Student: Which surface of the target does this nanobody cover?

Tutor: The target is an acetyltransferase from Mycosphaerellales. The nanobody covers a short, largely nonpolar loop, parts of the helices on either side, and the nearby N-terminal segment.

Student: Here is the target sequence: MTHSFTPGRILILVGNLVYSIGAFIADYNETHVKNPRWPPHAKFHNGQTMTLGVLLASTSLFFLFRPAVSVARQKENMLYAAVVGSFYCAAGLSAILYPGTAWQDPEFAGGGEQRYIFGGVCGMMLVGYGLEHRKLAKAKDA

And here is the starting nanobody: DVQLVESGGGLVQPGGSLRLSCAASESTFSFYSMAWYRQGPGEQRELVAVIGPLGMSDYADSVKGRFTISRDNAKNMVYLLMSNLRPEDTAVYYCNRYDYSPWGQGTQVTVSS

Predicted starting complex, target first:
């Protein structure tokens, strides 16, 4: 078994790609940042959000691929990878709590499915961390 | 099947230096974290250095500041530059993927006056 391809690490890796790449797929188009009905400053914040997703994913993957000699440091790296990798989607789940917000603009159908995507990625981080933590809890330092 | 060939060991005086090499035969080498282990006479094998696929590294406290692990993914090579060697560094040194079962033959490093 290689350290880089365990099931837990794959979940964290995939979860990071889902929200970071998915943000551009969902938002870099005429429903969001290219929407002629949006004020310029709303578009600015949408761009900020997409870039923040890339920065968060990059930081999470840095910890995910950071090697360590000790089991304790490996557990720490996995915790940071999962926690940072959860921030984008956790913030997305919280956004609906602000007054006047909605899952999508009223001229588009659907939108509520975003909470399942955001919750799903957070779940992938939790499960990925749990799997890796259990594996590392059974390992001993060489 | 992964084949790992360690080389560069030898007899060296205390304070001396050696550069160990590890050649891997597998084309997926660049996706794995690679490590150097050592096993002294009558001792268990210990992890001394690890390097990730992006070049980040970590070291055991006993070798930190004296040993440098590096990799060349284009050549499927891993290196261990050992400086300021001490008699306690005497061991067979093994290169392997992190937490991987099959071992190569290793390369003997002997630090003695």
């Amino acid at each position: 078994m290689t350290h880089s391809f365990t099931p837990g690490r794959i979940l964290i890796l995939v979860g990071n790609l889902v929200y970071s790449i998915g943000a551009f797929i969902a938002d870099y188009n005429e429903t969001h940042v290219k929407n002629p009905r949006w004020p310029p400053h709303a578009k600015f914040h949408n761009g900020q959000t997409m870039t923040l997703g890339v920065l968060l994913a990059s930081t999470s993957l840095f910890f995910l691929f950071r090697p360590a000699v000790s089991v304790a440091r490996q557990k720490e790296n996995m915790l940071y990878a999962a926690v940072v990798g959860s921030f984008y989607c956790a913030a997305g789940l919280s956004a609906i709590l602000y007054p006047g917000t909605a899952w999508q603009d009223p001229e588009f159908a659907g939108g509520g499915e975003q909470r399942y995507i955001f919750g799903g990625v957070c779940g992938m981080m939790l499960v990925g961390y749990g799997l890796e933590h259990r594996k590392l809890a059974k390992a001993k330092d060489a | 099947d992964v084949q790992l060939v360690e080389s560069g060991g030898g007899l060296v005086q205390p304070g001396g230096s050696l550069r160990l090499s590890c050649a891997a035969s597998e084309s997926t080498f660049s996706f794995y974290s690679m490590a150097w282990y050592r096993q002294g006479p009558g001792e268990q094998r210990e992890l001394v250095a690890v390097i990730g696929p992006l070049g980040m590294s970590d070291y055991a406290d006993s070798v930190k500041g004296r040993f440098t692990i590096s990799r060349d993914n284009a050549k499927n090579m891993v290196y261990l530059l050992m400086s300021n060697l001490r008699p306690e560094d005497t061991a067979v040194y093994y290169c392997n993927r992190y937490d991987y079962s099959p071992w190569g033959q290793g390369t003997q490093v002997t630090v003695s006056s």

How do they meet?

Tutor: Numbering runs sequentially along each chain, without an antibody scheme. In the binder's CDR2, Val50 rests on target Pro67, Ala68 and Val69, Met56 lies against target Phe62, Arg66 and Pro67, and Asp58 hydrogen-bonds to the loop's backbone. Framework Leu47 meets target Val69, while Tyr32 in CDR1 and Tyr98 in CDR3 reach the target's N-terminal segment.

Every structure, gain, loss and neutral result here is a computational estimate, not a measurement. Each step is compared with the parent sequence, the best design so far.

Student: What happens with isoleucine in place of Ser57?

Tutor: This CDR2 serine only grazes target Pro67. The change is predicted to leave stability about the same, so it is not kept. Isoleucine grazes the same proline, suggesting that its extra carbons find little to bury against.

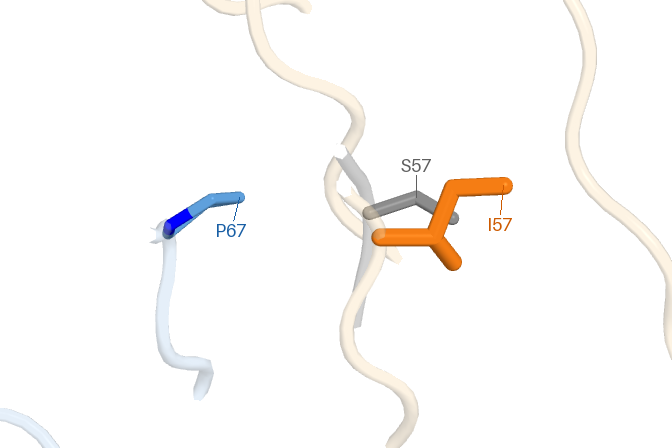
Isoleucine in place of binder Ser57 beside target Pro67, with the old side chain gray, the new one orange and the target blue. Only one of the repeated predictions is pictured each time, with dashes for its possible hydrogen bonds; only those that persist from model to model count as bonds in the text.

Student: And tryptophan in place of Gly52?

Tutor: Gly52, also in CDR2, lightly brushes target Pro67. Tryptophan is predicted to destabilize the complex greatly and is dropped. No reliable binding arrangement emerges. A likely explanation is that the large indole cannot fit so close to the target's loop.

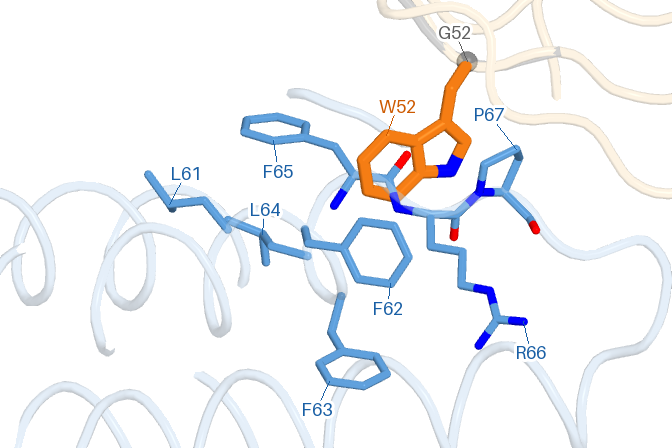
Tryptophan in place of binder Gly52, overlaid on the parent pose, with target Leu61 through Pro67.

Student: What about valine in place of Phe31, with histidine in place of Tyr100?

Tutor: Neither Phe31 in CDR1 nor Tyr100 in CDR3 touches the target consistently. The predicted effect on stability is neutral, and the parent sequence stays. Val31 just reaches target Ser4, and His100 target Met1, contacts probably too marginal to matter.

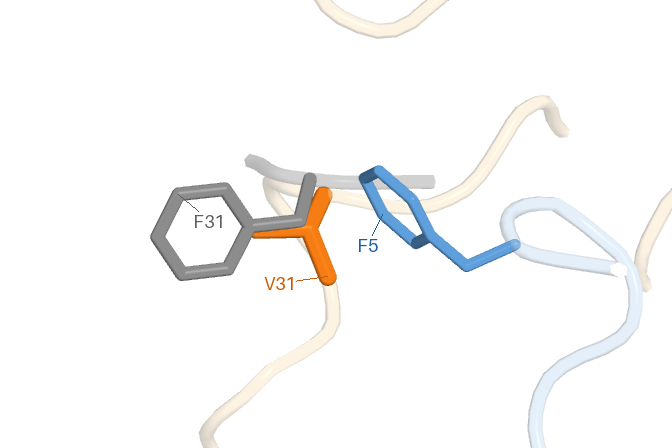
Valine in place of binder Phe31, with target Phe5.

Student: How does isoleucine in place of Ser33 fare alongside valine in place of Asp58?

Tutor: Ser33 in CDR1 skims target Ser4. Asp58 sits against target Ala68 and Val69 and hydrogen-bonds to the latter's backbone. Together the changes are predicted to destabilize the complex severely, and neither is kept. The pose becomes uncertain. Valine's side chain cannot make that hydrogen bond, although Ile33 may share the blame.

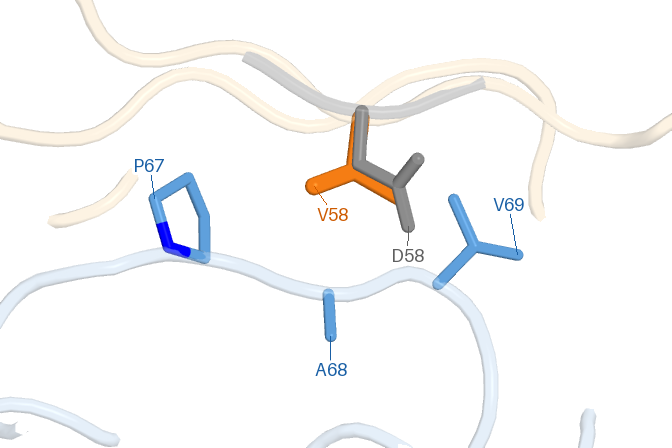
Valine in place of binder Asp58, overlaid on the parent pose, with target Pro67, Ala68 and Val69.

Student: And methionine in place of Asp58, with glutamine in place of Tyr98?

Tutor: While Asp58 holds the loop, Tyr98 contacts target His3 and Gln74, hydrogen-bonding to that glutamine and to the backbone of target Ala68. This pair is predicted to destabilize the complex greatly and is discarded. There is no dependable pose to inspect. Lost hydrogen bonds are a plausible cause, but the two changes cannot be separated.

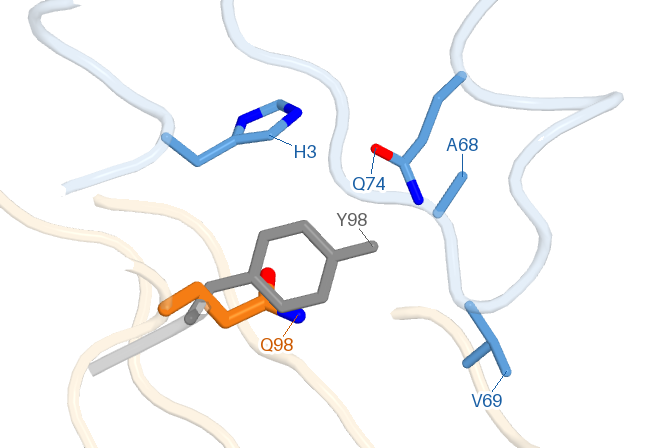
Glutamine in place of binder Tyr98, overlaid on the parent pose, with target His3, Ala68, Val69 and Gln74.

Student: What comes of leucine in place of Val50, proline in place of Gly52 and phenylalanine in place of Tyr98?

Tutor: Val50 covers target Pro67 through Val69, Gly52 brushes that proline, and Tyr98 makes the hydrogen bonds just described. Predicted stability hardly moves, so the parent sequence stands.

The binder shifts, however. Leu50 covers the same stretch, Pro52 has no lasting contact, and Phe98 settles on target Pro67. Binder Ser57 gains a hydrogen bond from its backbone to target Arg73, and Asp58 gains bonds to target Ser70, while Met56 loses its packing. Gains and losses may cancel.

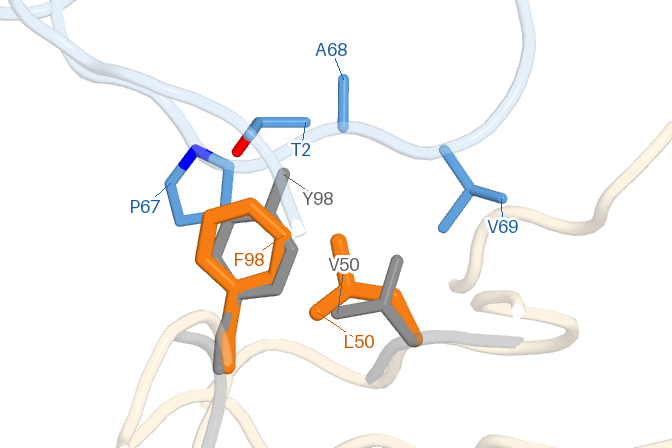
Phenylalanine in place of binder Tyr98 and leucine in place of Val50, with the old binder overlaid on the new pose beside target Thr2, Pro67, Ala68 and Val69.

Student: What about leucine in place of Val50 alone?

Tutor: Valine lies directly on target Pro67, Ala68 and Val69. By itself, leucine is predicted to destabilize the complex sharply and is rejected. No convincing pose forms. The longer side chain may crowd the loop unless the binder shifts, as it does with the previous step's accompanying changes.

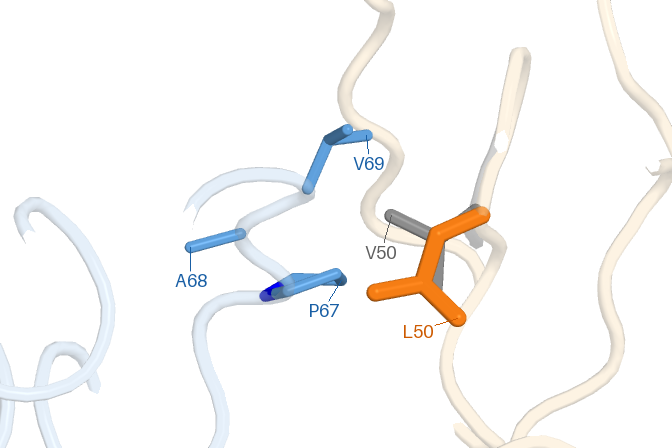
Leucine in place of binder Val50, with target Pro67, Ala68 and Val69.

Student: How about leucine in place of Tyr32, asparagine in place of Asp99 and phenylalanine in place of Tyr100?

Tutor: Tyr32 leans on target Thr2, Asp99 in CDR3 grazes target Met1 and Lys135, and Tyr100 has no regular partner. The set is predicted to destabilize the complex and is left behind. Its placement is unresolved. Losing aromatic packing, or a negative charge near the lysine, could contribute.

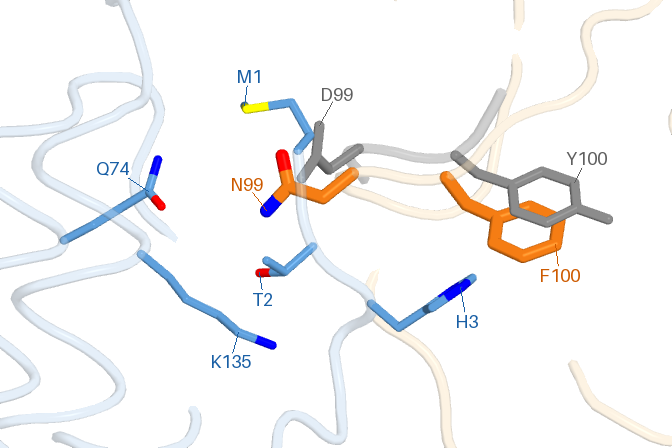
Asparagine in place of binder Asp99 and phenylalanine in place of Tyr100, with target Met1, Thr2, His3, Gln74 and Lys135.

Student: And lysine in place of Asp58?

Tutor: Aspartate nestles against target Ala68 and Val69 and bonds to the backbone there. Lysine is predicted to destabilize the complex greatly, so aspartate stays. No trustworthy pose remains. Like valine and methionine, lysine lacks the carboxylate, a good acceptor for a backbone NH. Its positive charge may also repel nearby target Arg73.

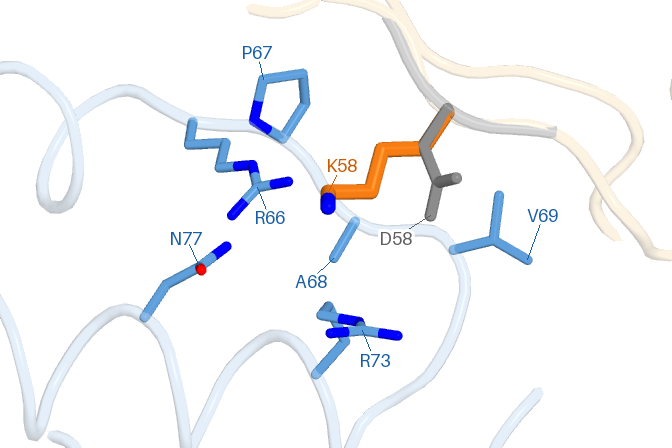
Lysine in place of binder Asp58, overlaid on the parent pose, with target Arg66 through Val69, Arg73 and Asn77.

Student: What does valine in place of Phe31 do by itself?

Tutor: Phe31 has no persistent contact. The change is predicted neither to stabilize nor to destabilize the complex appreciably, and is not adopted. Valine again just reaches target Ser4, consistent with a position on the rim of the interface.

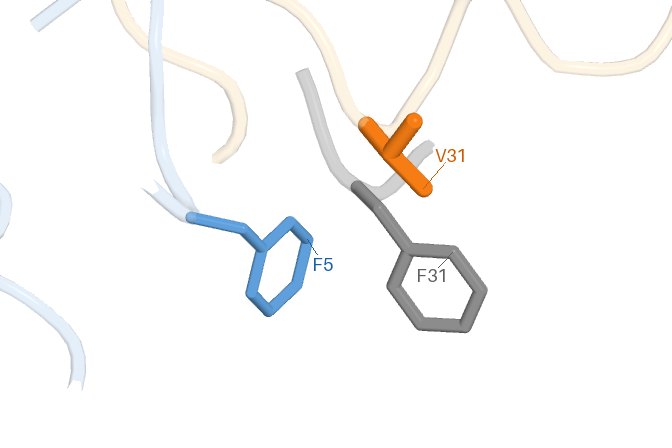
Valine in place of binder Phe31, with target Phe5.

Student: And valine in place of Ser33?

Tutor: Serine makes only glancing contact with target Ser4. Valine is predicted to stabilize the complex and enters the parent sequence. It lightly touches target Ser4 and Pro67, while binder Tyr98 loses its hydrogen bond to the backbone of target Ala68. A small nonpolar group may suit the proline ring, though such faint contacts do not fully explain the gain.

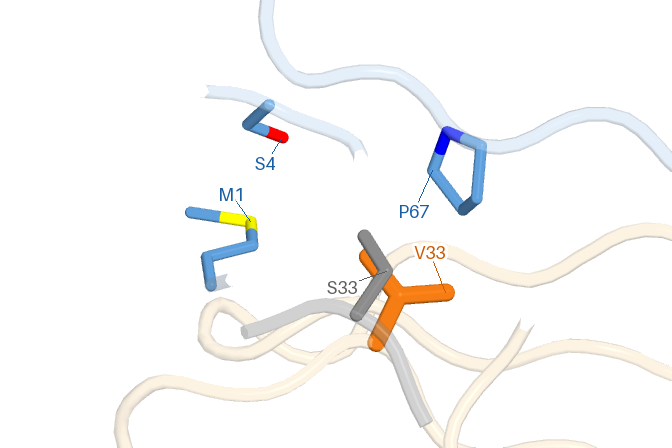
Valine in place of binder Ser33, with target Met1, Ser4 and Pro67.

Student: What about threonine in place of Val33, with phenylalanine in place of Gly52?

Tutor: Both old residues brush target Pro67, and Val33 also skims target Ser4. The combination is predicted to destabilize the complex heavily and is dropped. The binder cannot be placed reliably. As with tryptophan, an aromatic ring at position 52 may be too bulky, but threonine's polar hydroxyl could also matter.

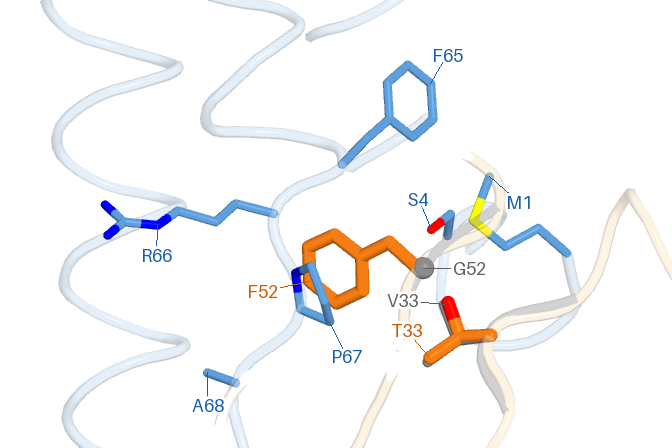
Phenylalanine in place of binder Gly52 and threonine in place of Val33, overlaid on the parent pose, with target Met1, Ser4 and Phe65 through Ala68.

Student: How about glycine in place of Thr28, asparagine in place of Gly52 and threonine in place of Ser57?

Tutor: Thr28 in CDR1 has no consistent contact, and the other two graze target Pro67. This step is predicted to stabilize the complex, so all three changes carry forward. Asn52 lies against that proline and hydrogen-bonds to the backbone of target Phe65. Gly28 still lacks a partner, and Thr57 still grazes the proline. A compact amide reaching the backbone is a plausible reason, although no variant isolates it.

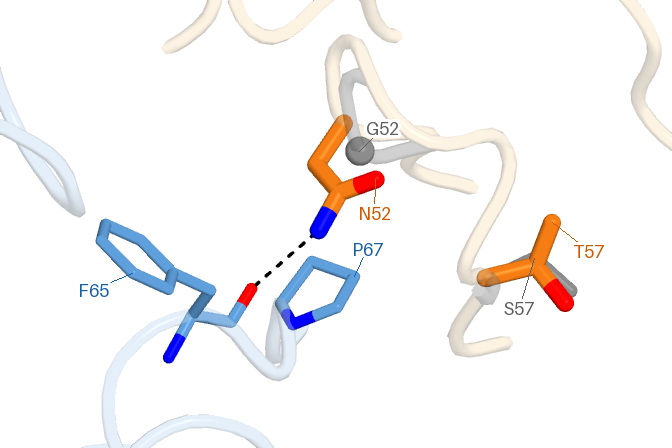
Asparagine in place of binder Gly52 and threonine in place of Ser57, with target Phe65 and Pro67.

Student: And tryptophan in place of Tyr59?

Tutor: In the parent sequence, this CDR2 tyrosine hydrogen-bonds through its backbone to target Arg73. Tryptophan is predicted to destabilize the complex greatly and is not kept. The backbone bond survives, so the contacts do not explain the loss.

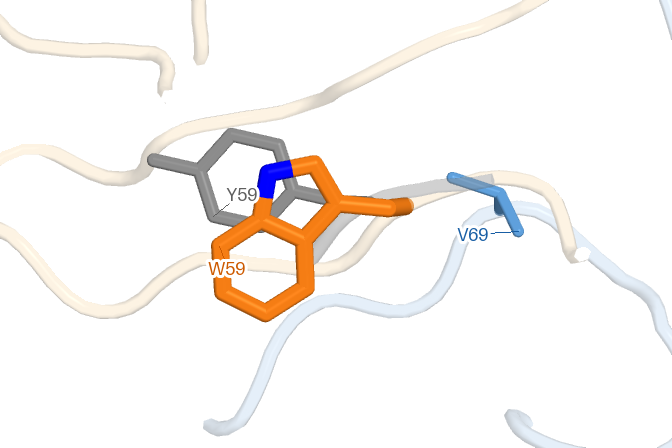
Tryptophan in place of binder Tyr59, with target Val69.

Student: What happens with phenylalanine in place of Leu54 and proline in place of Tyr98?

Tutor: Leu54 in CDR2 has no lasting contact. Tyr98 now rests on target Thr2 and His3 and hydrogen-bonds to target Gln74. The pair is predicted to stabilize the complex, and both join the parent sequence. Phe54 only brushes target Phe65, and Pro98 has no regular partner, so the contacts leave the gain largely unexplained. Proline might stiffen CDR3, but neither change can be credited alone.

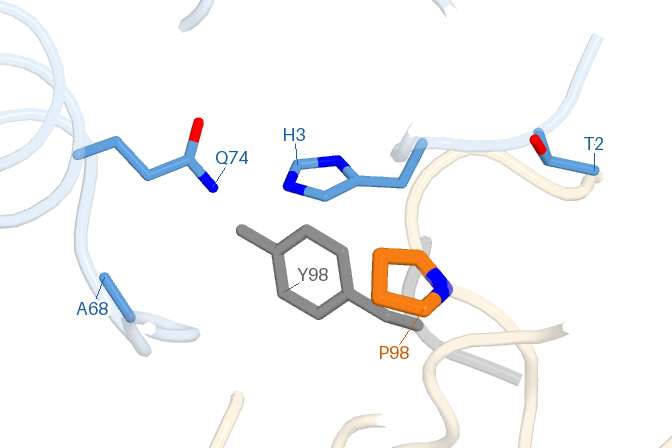
Proline in place of binder Tyr98, with target Thr2, His3, Ala68 and Gln74.

Student: Which design is best overall?

Tutor: The one carrying Gly28, Val33, Asn52, Phe54, Thr57 and Pro98: DVQLVESGGGLVQPGGSLRLSCAASESGFSFYVMAWYRQGPGEQRELVAVINPFGMTDYADSVKGRFTISRDNAKNMVYLLMSNLRPEDTAVYYCNRPDYSPWGQGTQVTVSS

Together these changes are predicted to stabilize the complex greatly relative to the start, with moderate confidence in the modelled interface.

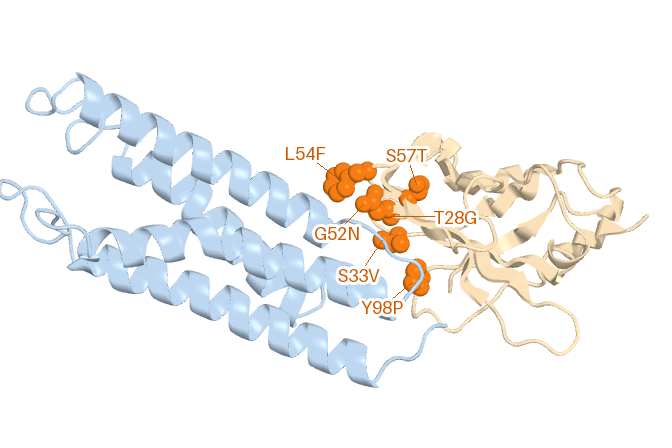
The whole final complex, with the target pale blue, the binder pale orange and side chains that differ from the start as orange spheres.

Student: So what does this target want from a binder?

Tutor: The predictions favor close nonpolar packing around target Pro67 through Val69, supplied by binder Leu47, Val50 and Met56, with a small nonpolar Val33 against target His3. They also favor short polar side chains that reach the target's backbone: Asn52 to target Phe65, and Asp58 to target Val69. In the final model, target Arg73 forms salt bridges with binder Asp58 and framework Asp61, and a hydrogen bond with the backbone of binder Tyr59.

On the binder, the predictions favor keeping the carboxylate at 58, and avoiding bulky aromatics at 52, tryptophan at 59, and leucine at 50 as a lone change.